Engineer: The target is an Imm8 family immunity protein from an unclassified Bartonella, possibly just one domain of it: MPKKYTKLISKQLEIKGFHCSDIDNIEKWKPLDNCVFYSLDMYIGYRGEDGSDIYSVMIATREGIAQLKHNNLNRPYKIILIEKYSWQKVKDIIQNILSNAKQIISQIDAQLYLCQYFSWEYEGMINR

The starting design is a 63-residue minibinder: QYISFNLRVNKKEGEPEIEEIIEIFKEQKLSDDDKRLLETLYDVLDFAPDNGYIYVYVTFDVN

Structure prediction before any mutation:
């Protein structure tokens, strides 16, 4: 009788939804010009499973970042920088980041990978 | 072809990271949009903190 070994199967990360507090219906929003700077919330979980955690990232263009020259940045930011804004470009970049995740077996693996690119909602709770 | 970088930037360390990207592309003809992205990365250094980091994810379309 052959031995069977249960191989740990890596999970696939999946966007469950997007939200932006400053912009209603971010997925259909069309800016009037290329001056874009906003915080995007992402509900990220696993394909085929219910549940998600919230991650965030700043979405910015060159023209949008130039508005920050007059502001003091005292907090760490994670920024996706785009030359020409479109929602499809934002979504494509984020989906590519998720698709590049390898060997996500546990929730800790997911958090470690995603925190390279995004702010996790509990990230500030990590001991120094 | 897309090439992406996830840069960790503060005022002390950001310029060497940008210079590495320029070196990677030194033999390629970048599009005008990609050249503007490089210029924008230098602008980000003006906003970078002295302590701590900002993280900038950028994608170049090189063909």
């Amino acid at each position: 009788m052959p031995k069977k070994y249960t191989k740990l199967i890596s999970k696939q990360l999946e966007i469950k939804g997007f939200h932006c507090s400053d912009i209603d219906n971010i997925e259909k929003w069309k800016p009037l010009d290329n001056c874009v700077f906003y915080s995007l919330d992402m509900y990220i979980g696993y394909r085929g499973e219910d549940g998600s955690d919230i991650y965030s990232v700043m979405i910015a263009t060159r023209e949008g970042i130039a508005q920050l020259k007059h502001n003091n940045l005292n907090r760490p930011y994670k920024i996706i920088l785009i030359e020409k804004y479109s929602w499809q470009k934002v979504k494509d970049i984020i989906q590519n980041i998720l698709s590049n995740a390898k060997q996500i077996i546990s929730q800790i693996d997911a958090q470690l990978y995603l925190c390279q690119y995004f702010s996790w909602e509990y990230e500030g709770m990590i001991n120094r | 072809q897309y090439i992406s970088f996830n840069l960790r930037v503060n005022k002390k360390e950001g310029e060497p990271e940008i210079e590495e990207i320029i070196e990677i592309f030194k033999e390629q003809k970048l599009s005008d949009d990609d050249k503007r992205l490089l210029e924008t990365l230098y602008d980000v250094l003006d906003f970078a903190p002295d302590n701590g980091y900002i993280y900038v994810y950028v994608t170049f379309d090189v063909n």

How does it sit?

Analyst: All structures and outcomes here are computed, and none is an experimental measurement. The binder's second strand pairs, backbone to backbone, with target Tyr77, Ile79 and Leu81. Its second helix lies against target Leu81 and the helix bearing Arg62, Ile65, Leu68 and Lys69.

Engineer: We begin with p.Leu37Phe + p.Leu41Asn + p.Asp43His + p.Phe47Ile, all in the binder's second helix. Leu37 contacts target Leu81, Leu41 and Asp43 graze the target, and Phe47 covers its Ile65, Ala66, Leu68, Lys69 and Leu73.

Analyst: The set is computed to be highly unfavorable, so the starting design remains the parent sequence, the best so far. No reliable binding arrangement emerges, and no single change can be blamed.

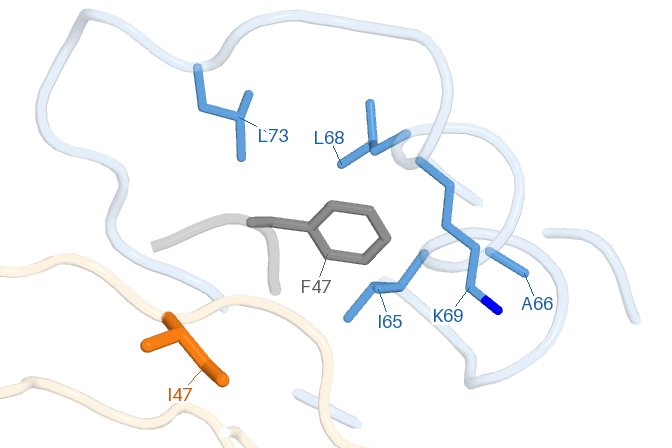
Binder p.Phe47Ile overlaid on the earlier pose near target Ile65, Leu68 and Lys69, with the old side chain gray, the new one orange and target residues blue. In every panel, a dashed line is a polar contact in that particular model; the text counts only contacts that most of the models share.

Engineer: What about p.Asp33Glu + p.Phe47Glu + p.Tyr53Lys + p.Ile54Leu? Asp33 forms a salt bridge with target Lys84, Phe47 covers the Ile65 patch, and Tyr53 and Ile54 lie by target Tyr77.

Analyst: This greatly underperforms in silico. Lys53 and Leu54 find new contacts, but the salt bridge disappears and Glu47 only brushes target His70. Putting a charge on a largely hydrophobic patch may contribute.

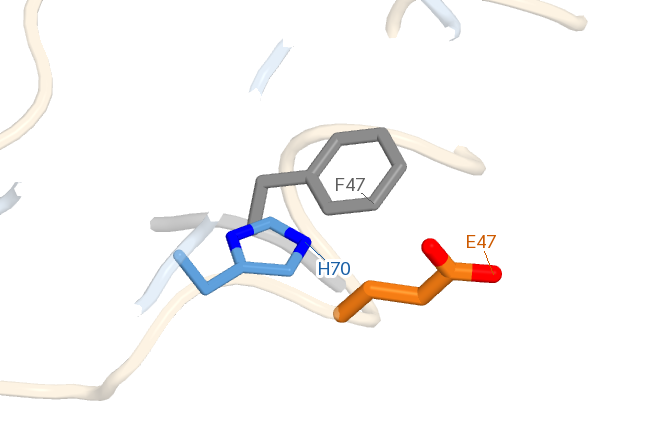
Binder p.Phe47Glu by target His70, with the old binder overlaid on the new pose.

Engineer: Next is p.Glu39Phe + p.Val44Ile + p.Phe47Leu + p.Tyr57Glu. Glu39 and Val44 skim the target helix that Phe47 covers, while strand residue Tyr57 meets target Ile80, Ile93, Ile97 and Tyr117.

Analyst: Together they are predicted to impair binding severely, leaving no dependable pose. A glutamate among isoleucines is one suspect, since burying charge is costly.

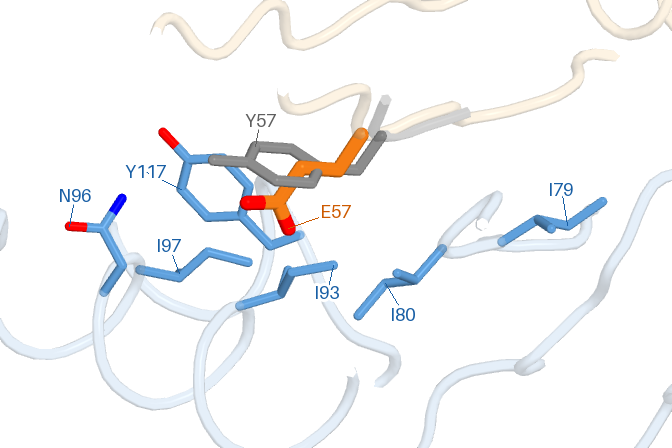
Binder p.Tyr57Glu overlaid on the earlier pose near target Ile80, Ile93, Ile97 and Tyr117.

Engineer: And p.Asn6His + p.Leu37Phe + p.Pro49Leu + p.Tyr55Asn? Asn6 hydrogen-bonds to the backbone of target Gln116, Leu37 meets Leu81, Pro49 grazes Leu73, and Tyr55 rests against Lys78.

Analyst: They are predicted to destabilize the complex greatly. The binder has no convincing placement, so contacts cannot identify the cause.

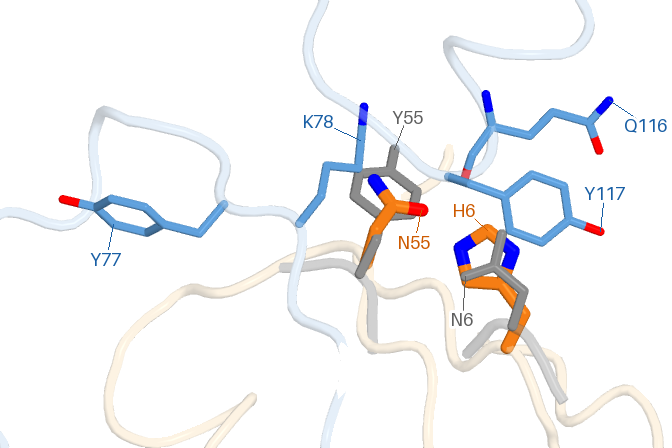
Binder p.Tyr55Asn + p.Asn6His with target Tyr77, Lys78, Gln116 and Tyr117.

Engineer: How does p.Phe47Leu fare alone, replacing the ring over the target's Ile65 patch?

Analyst: It is predicted to improve binding and enters the parent sequence. Leu47 keeps target Ile65, Leu68 and Lys69, while binder Thr40 gains Ile65 and Tyr2 gains Ile93. A smaller hydrophobe may let the helices settle together better. The same change appeared in round three, so a poor combination can hide a useful member.

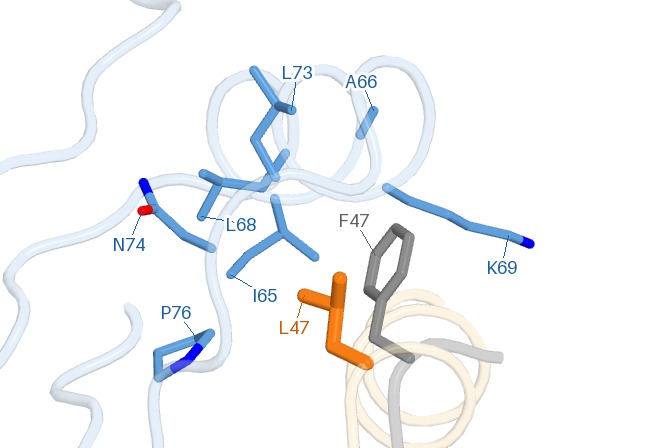
Binder p.Phe47Leu with target Ile65, Leu68, Lys69 and Leu73.

Engineer: Now p.Tyr2His, in the first strand. Tyr2 touches target Ile93 and hydrogen-bonds to Asn96.

Analyst: Predicted binding is essentially unchanged, and Tyr2 stays. His2 makes no lasting contact, which suggests those interactions are dispensable.

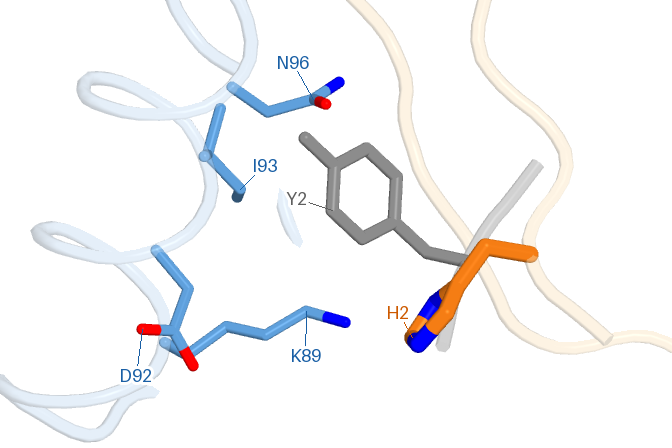
Binder p.Tyr2His near target Ile93 and Asn96.

Engineer: Consider p.Arg36Phe + p.Leu37Phe + p.Asp43Asn + p.Val58Glu. Arg36 lies against target Arg62, Leu37 against Leu81 and Glu83, Asp43 forms a salt bridge with Lys69, and Val58 skims Leu81.

Analyst: This is computed to be strongly unfavorable, with no trustworthy pose. Phe37 recurs in poor combinations and may be too bulky, but it always has company.

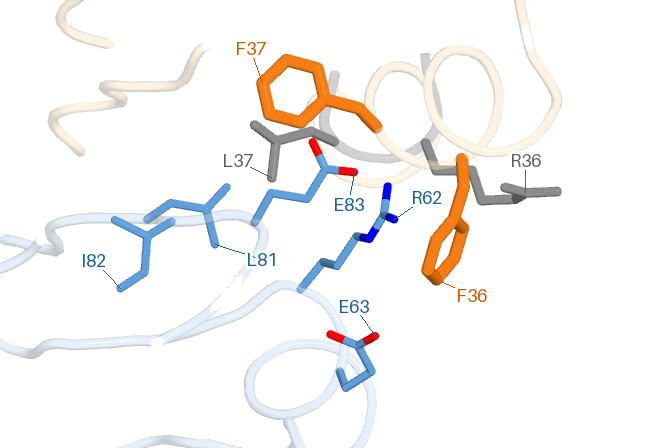
Binder p.Leu37Phe + p.Arg36Phe with target Arg62, Leu81 and Glu83.

Engineer: What of p.Tyr57His? Tyr57 pairs with the target strand and contacts its Ile80, Ile93, Ile97 and Tyr117.

Analyst: It performs about the same in silico and is not kept. His57 preserves the backbone bonds and still meets target Ile80 and Ile97, so a smaller ring apparently suffices.

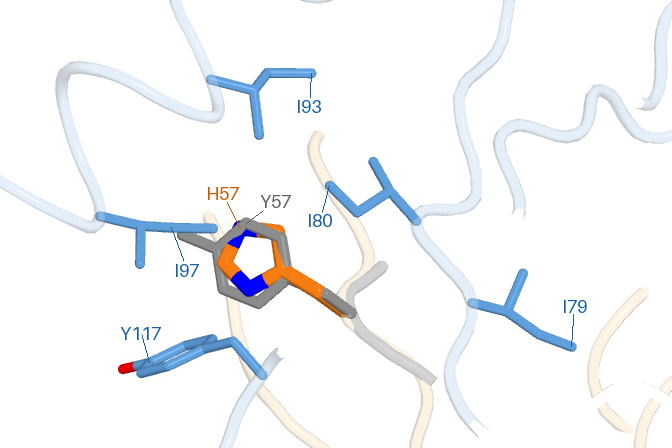
Binder p.Tyr57His with target Ile80, Ile93, Ile97 and Tyr117.

Engineer: Then p.Ile54Asn, in the second strand, where Ile54 nestles against target Pro76, Tyr77 and Ile79?

Analyst: That one change is predicted to impair binding severely. No credible pose remains. Asparagine probably cannot replace the hydrophobic packing, and it also suits strands less well.

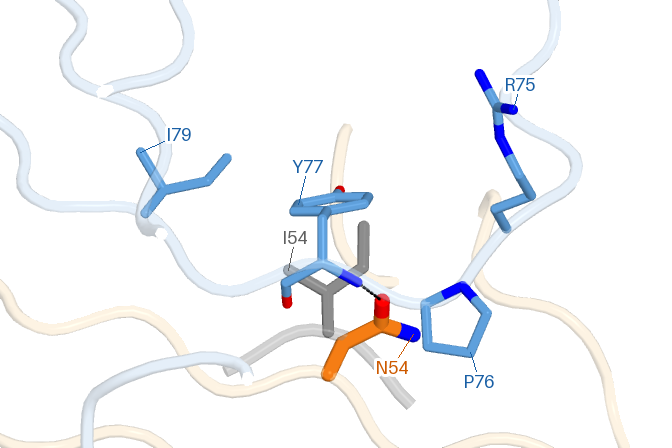
Binder p.Ile54Asn with target Pro76, Tyr77 and Ile79.

Engineer: Farther along that strand comes p.Thr59Val. Thr59 contacts target Ile93 and bonds to the Leu81 backbone through both its own backbone and its hydroxyl.

Analyst: Valine is predicted to stabilize the complex and joins the parent sequence. The backbone pairing and Ile93 contact persist, and binder Leu37 now reaches target Ile82. In these nonpolar surroundings, a methyl group seems worth more than the hydroxyl's hydrogen bond.

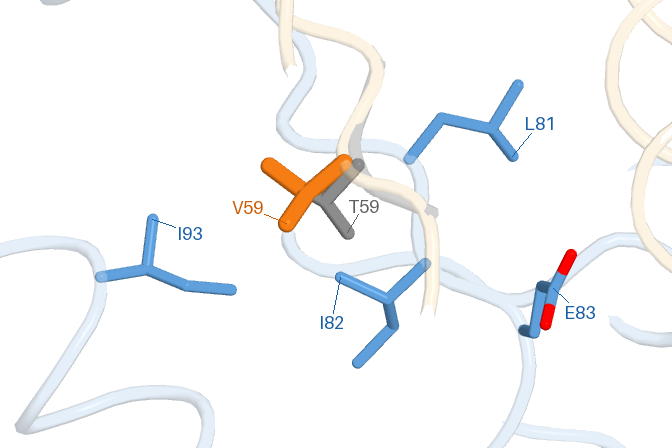
Binder p.Thr59Val with target Leu81, Ile82 and Ile93.

Engineer: And p.Leu37Ile? Leu37 now touches target Leu81, Ile82 and Glu83.

Analyst: It underperforms by a wide margin in silico. Ile37 retains only the Glu83 contact. Isoleucine branches nearer the backbone and suits helices less well, so shape probably matters here beyond hydrophobicity.

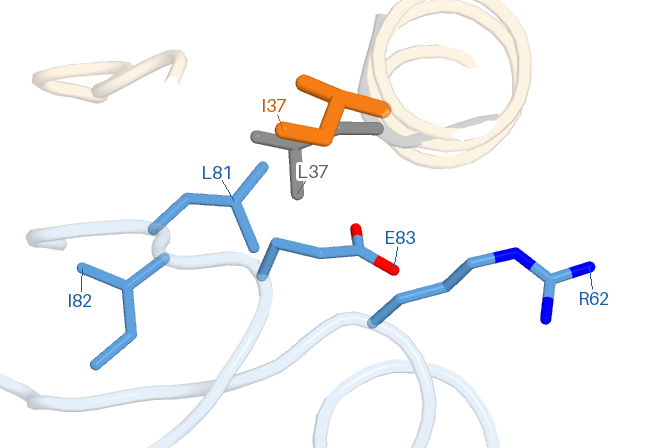
Binder p.Leu37Ile with target Leu81, Ile82 and Glu83.

Engineer: Take p.Tyr55Met. Tyr55 makes backbone bonds to target Tyr77 and Ile79 and leans on Tyr77 and Lys78.

Analyst: The change is computed to be roughly neutral, and the parent sequence stands. Met55 keeps the backbone bonds and the Lys78 contact, so the ring appears optional.

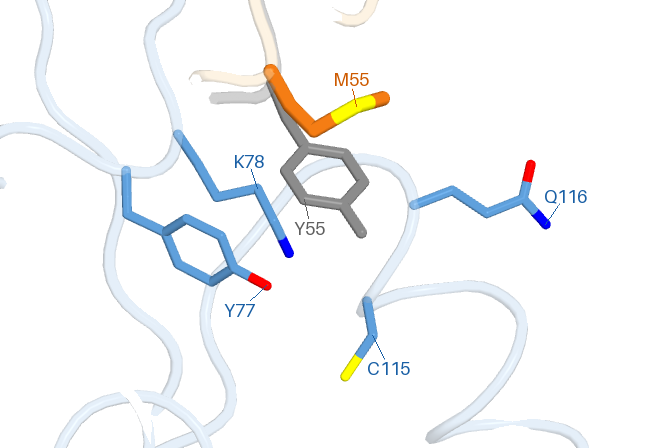
Binder p.Tyr55Met with target Tyr77 and Lys78.

Engineer: What about p.Asn6Gln + p.Asp34Asn + p.Tyr55Met + p.Phe60Leu? Asn6 meets target Gln116 and Tyr117, Asp34 makes a backbone hydrogen bond with Glu83 despite their like charges, Tyr55 pairs with the target strand, and Phe60 grazes Glu83.

Analyst: This variant outperforms the parent sequence in silico, and all four changes carry forward. Gln6 and Leu60 keep their predecessors' contacts, Met55 still pairs, and Asn34 adds a hydrogen bond to target Glu83. Relieving charge repulsion is a plausible reason, but only Met55 has been assessed alone, and it was neutral.

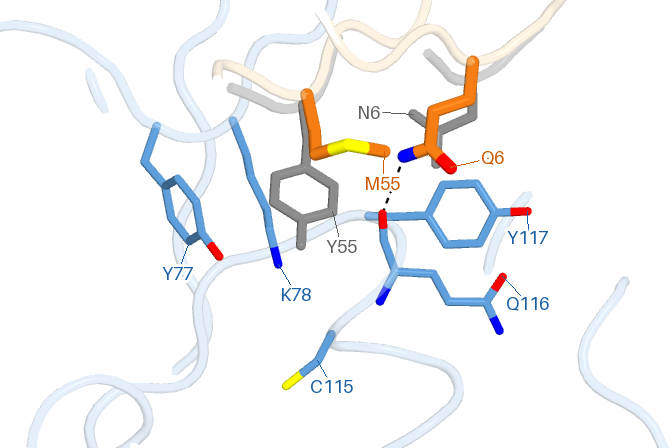
Binder p.Tyr55Met + p.Asn6Gln with target Tyr77, Lys78, Gln116 and Tyr117.

Engineer: Now p.Val58Asp, a strand position that only skims target Leu81.

Analyst: It is predicted to destabilize the complex drastically, with no reliable pose. The slight target contact does not explain that. Valine may support the binder's own core or strand, which an acid would disturb, and Glu58 in round seven fits that reading.

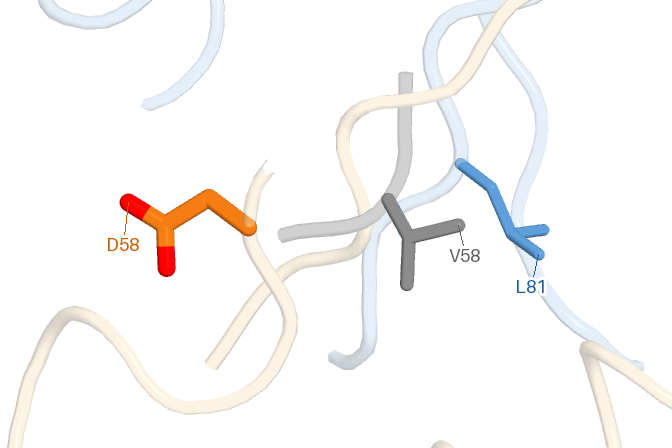
Binder p.Val58Asp overlaid on the earlier pose near target Leu81.

Engineer: How about p.Asp33Ile + p.Arg36Trp + p.Leu47Ile + p.Leu60Arg? Asp33 and Leu60 lie near target Glu83, Arg36 meets Arg62, and Leu47 contacts Ile65, Leu68 and Lys69.

Analyst: The combination is computed to be very unfavorable. Arg60 gains a salt bridge to target Glu83 and Ile47 shifts toward Leu73, but binder Asn34 loses its Glu83 bonds and Leu37 loses Leu81. New salt bridges apparently do not compensate for a displaced helix.

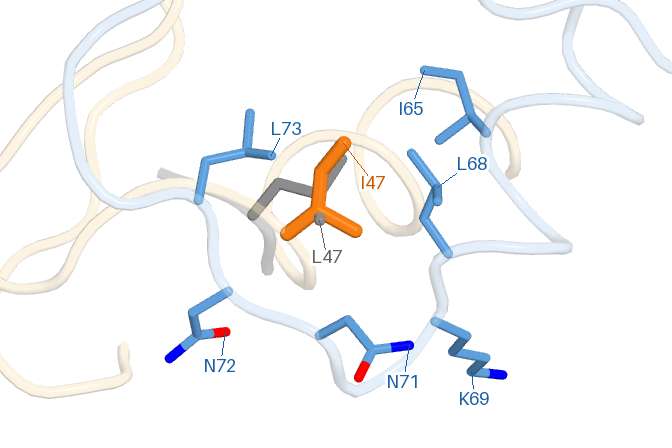
Binder p.Leu47Ile with target Ile65, Leu68, Lys69 and Leu73.

Engineer: And p.Tyr2Ile + p.Leu37Ile + p.Leu47Ile + p.Asp50Glu? Tyr2 meets target Ile93 and Asn96, Leu37 the Leu81 region and Leu47 the Ile65 patch, while loop residue Asp50 has no regular partner.

Analyst: Binding is predicted to be heavily impaired. Ile2 loses contact, Ile37 lets go of target Ile82, and Ile47 trades Ile65 for Leu73. Ile37 was costly alone and could account for much of this.

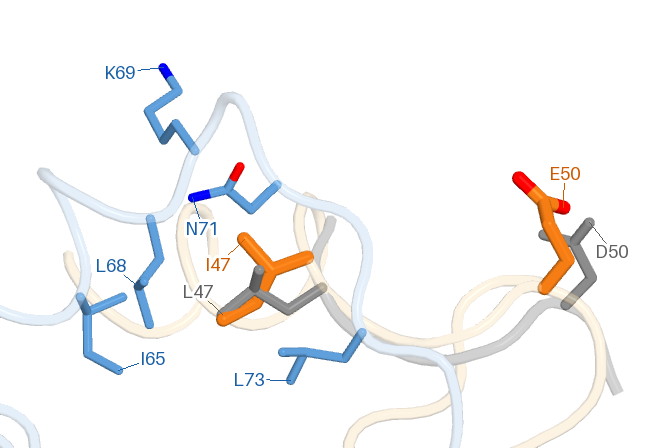
Binder p.Leu47Ile + p.Asp50Glu with target Ile65, Leu68, Lys69 and Leu73.

Engineer: What does p.Leu47Met do, given leucine's contacts with target Ile65, Leu68 and Lys69?

Analyst: In silico it about matches the parent sequence, which keeps leucine. Met47 drops target Ile65 but holds the other two, so a flexible hydrophobe seems adequate.

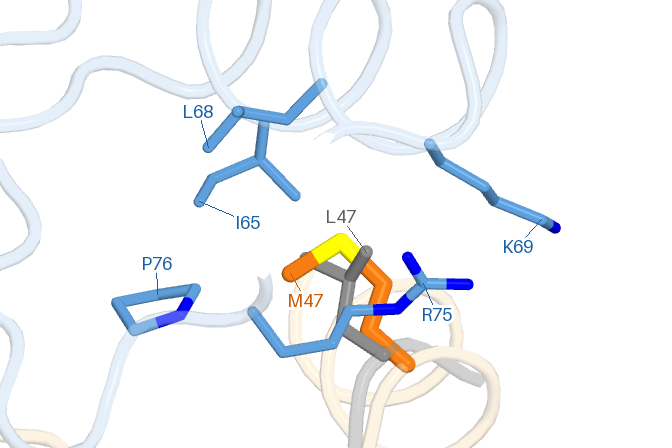
Binder p.Leu47Met with target Ile65, Leu68 and Lys69.

Engineer: And p.Tyr53Trp, in the loop, where Tyr53 touches and hydrogen-bonds to target Tyr77?

Analyst: Predicted binding hardly moves, so tyrosine stays. Trp53 keeps the contact without the hydrogen bond, suggesting that bond adds little.

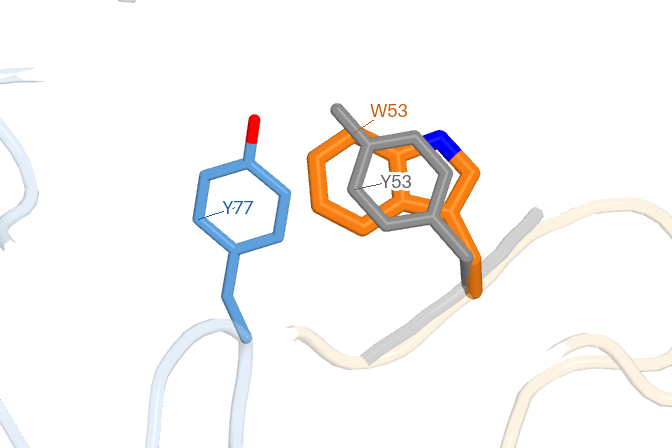
Binder p.Tyr53Trp with target Tyr77.

Engineer: Which design comes out best?

Analyst: The one carrying p.Asn6Gln + p.Asp34Asn + p.Phe47Leu + p.Tyr55Met + p.Thr59Val + p.Phe60Leu. It far outperforms the start in silico, with a confidently modelled interface.

Its sequence is: QYISFQLRVNKKEGEPEIEEIIEIFKEQKLSDDNKRLLETLYDVLDLAPDNGYIMVYVVLDVN

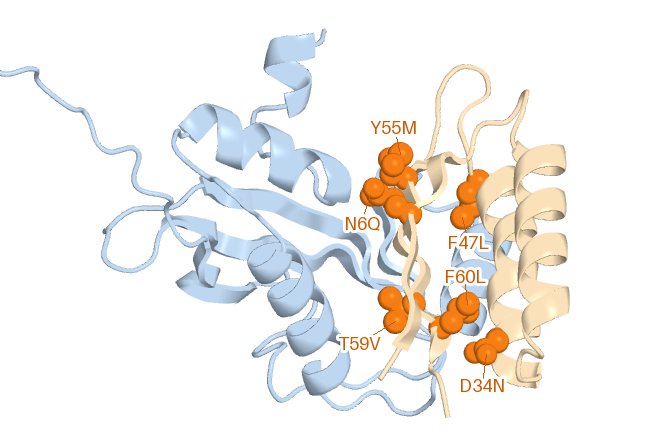
The final complex, with the target pale blue, the binder pale orange and side chains that differ from the start as orange spheres.

Engineer: So what does this target want from a binder?

Analyst: The predictions favor a strand paired with target Tyr77, Ile79 and Leu81 through the backbones of binder positions 55, 57 and 59. They favor hydrophobic side chains along it: isoleucine at 54 against target Pro76 and Ile79, valine at 58, and valine at 59 against target Ile82 and Ile93. Position 55 accepts tyrosine or methionine, and 57 tyrosine or histidine.

On the binder's helix, they favor leucine at 37 against target Leu81 and Ile82, and leucine or methionine at 47 by target Leu68 and Lys69. Neutral asparagine at 34 may suit target Glu83, though that evidence comes from a combination. Hydrogen bonds from the side chains at 2 and 53 appear optional.

The clearest things to avoid, by these predictions, are asparagine at 54, aspartate at 58 and isoleucine at 37. Phenylalanine at 37, isoleucine at 47 and glutamate at 47 or 57 are also suspect, but appear only alongside other changes.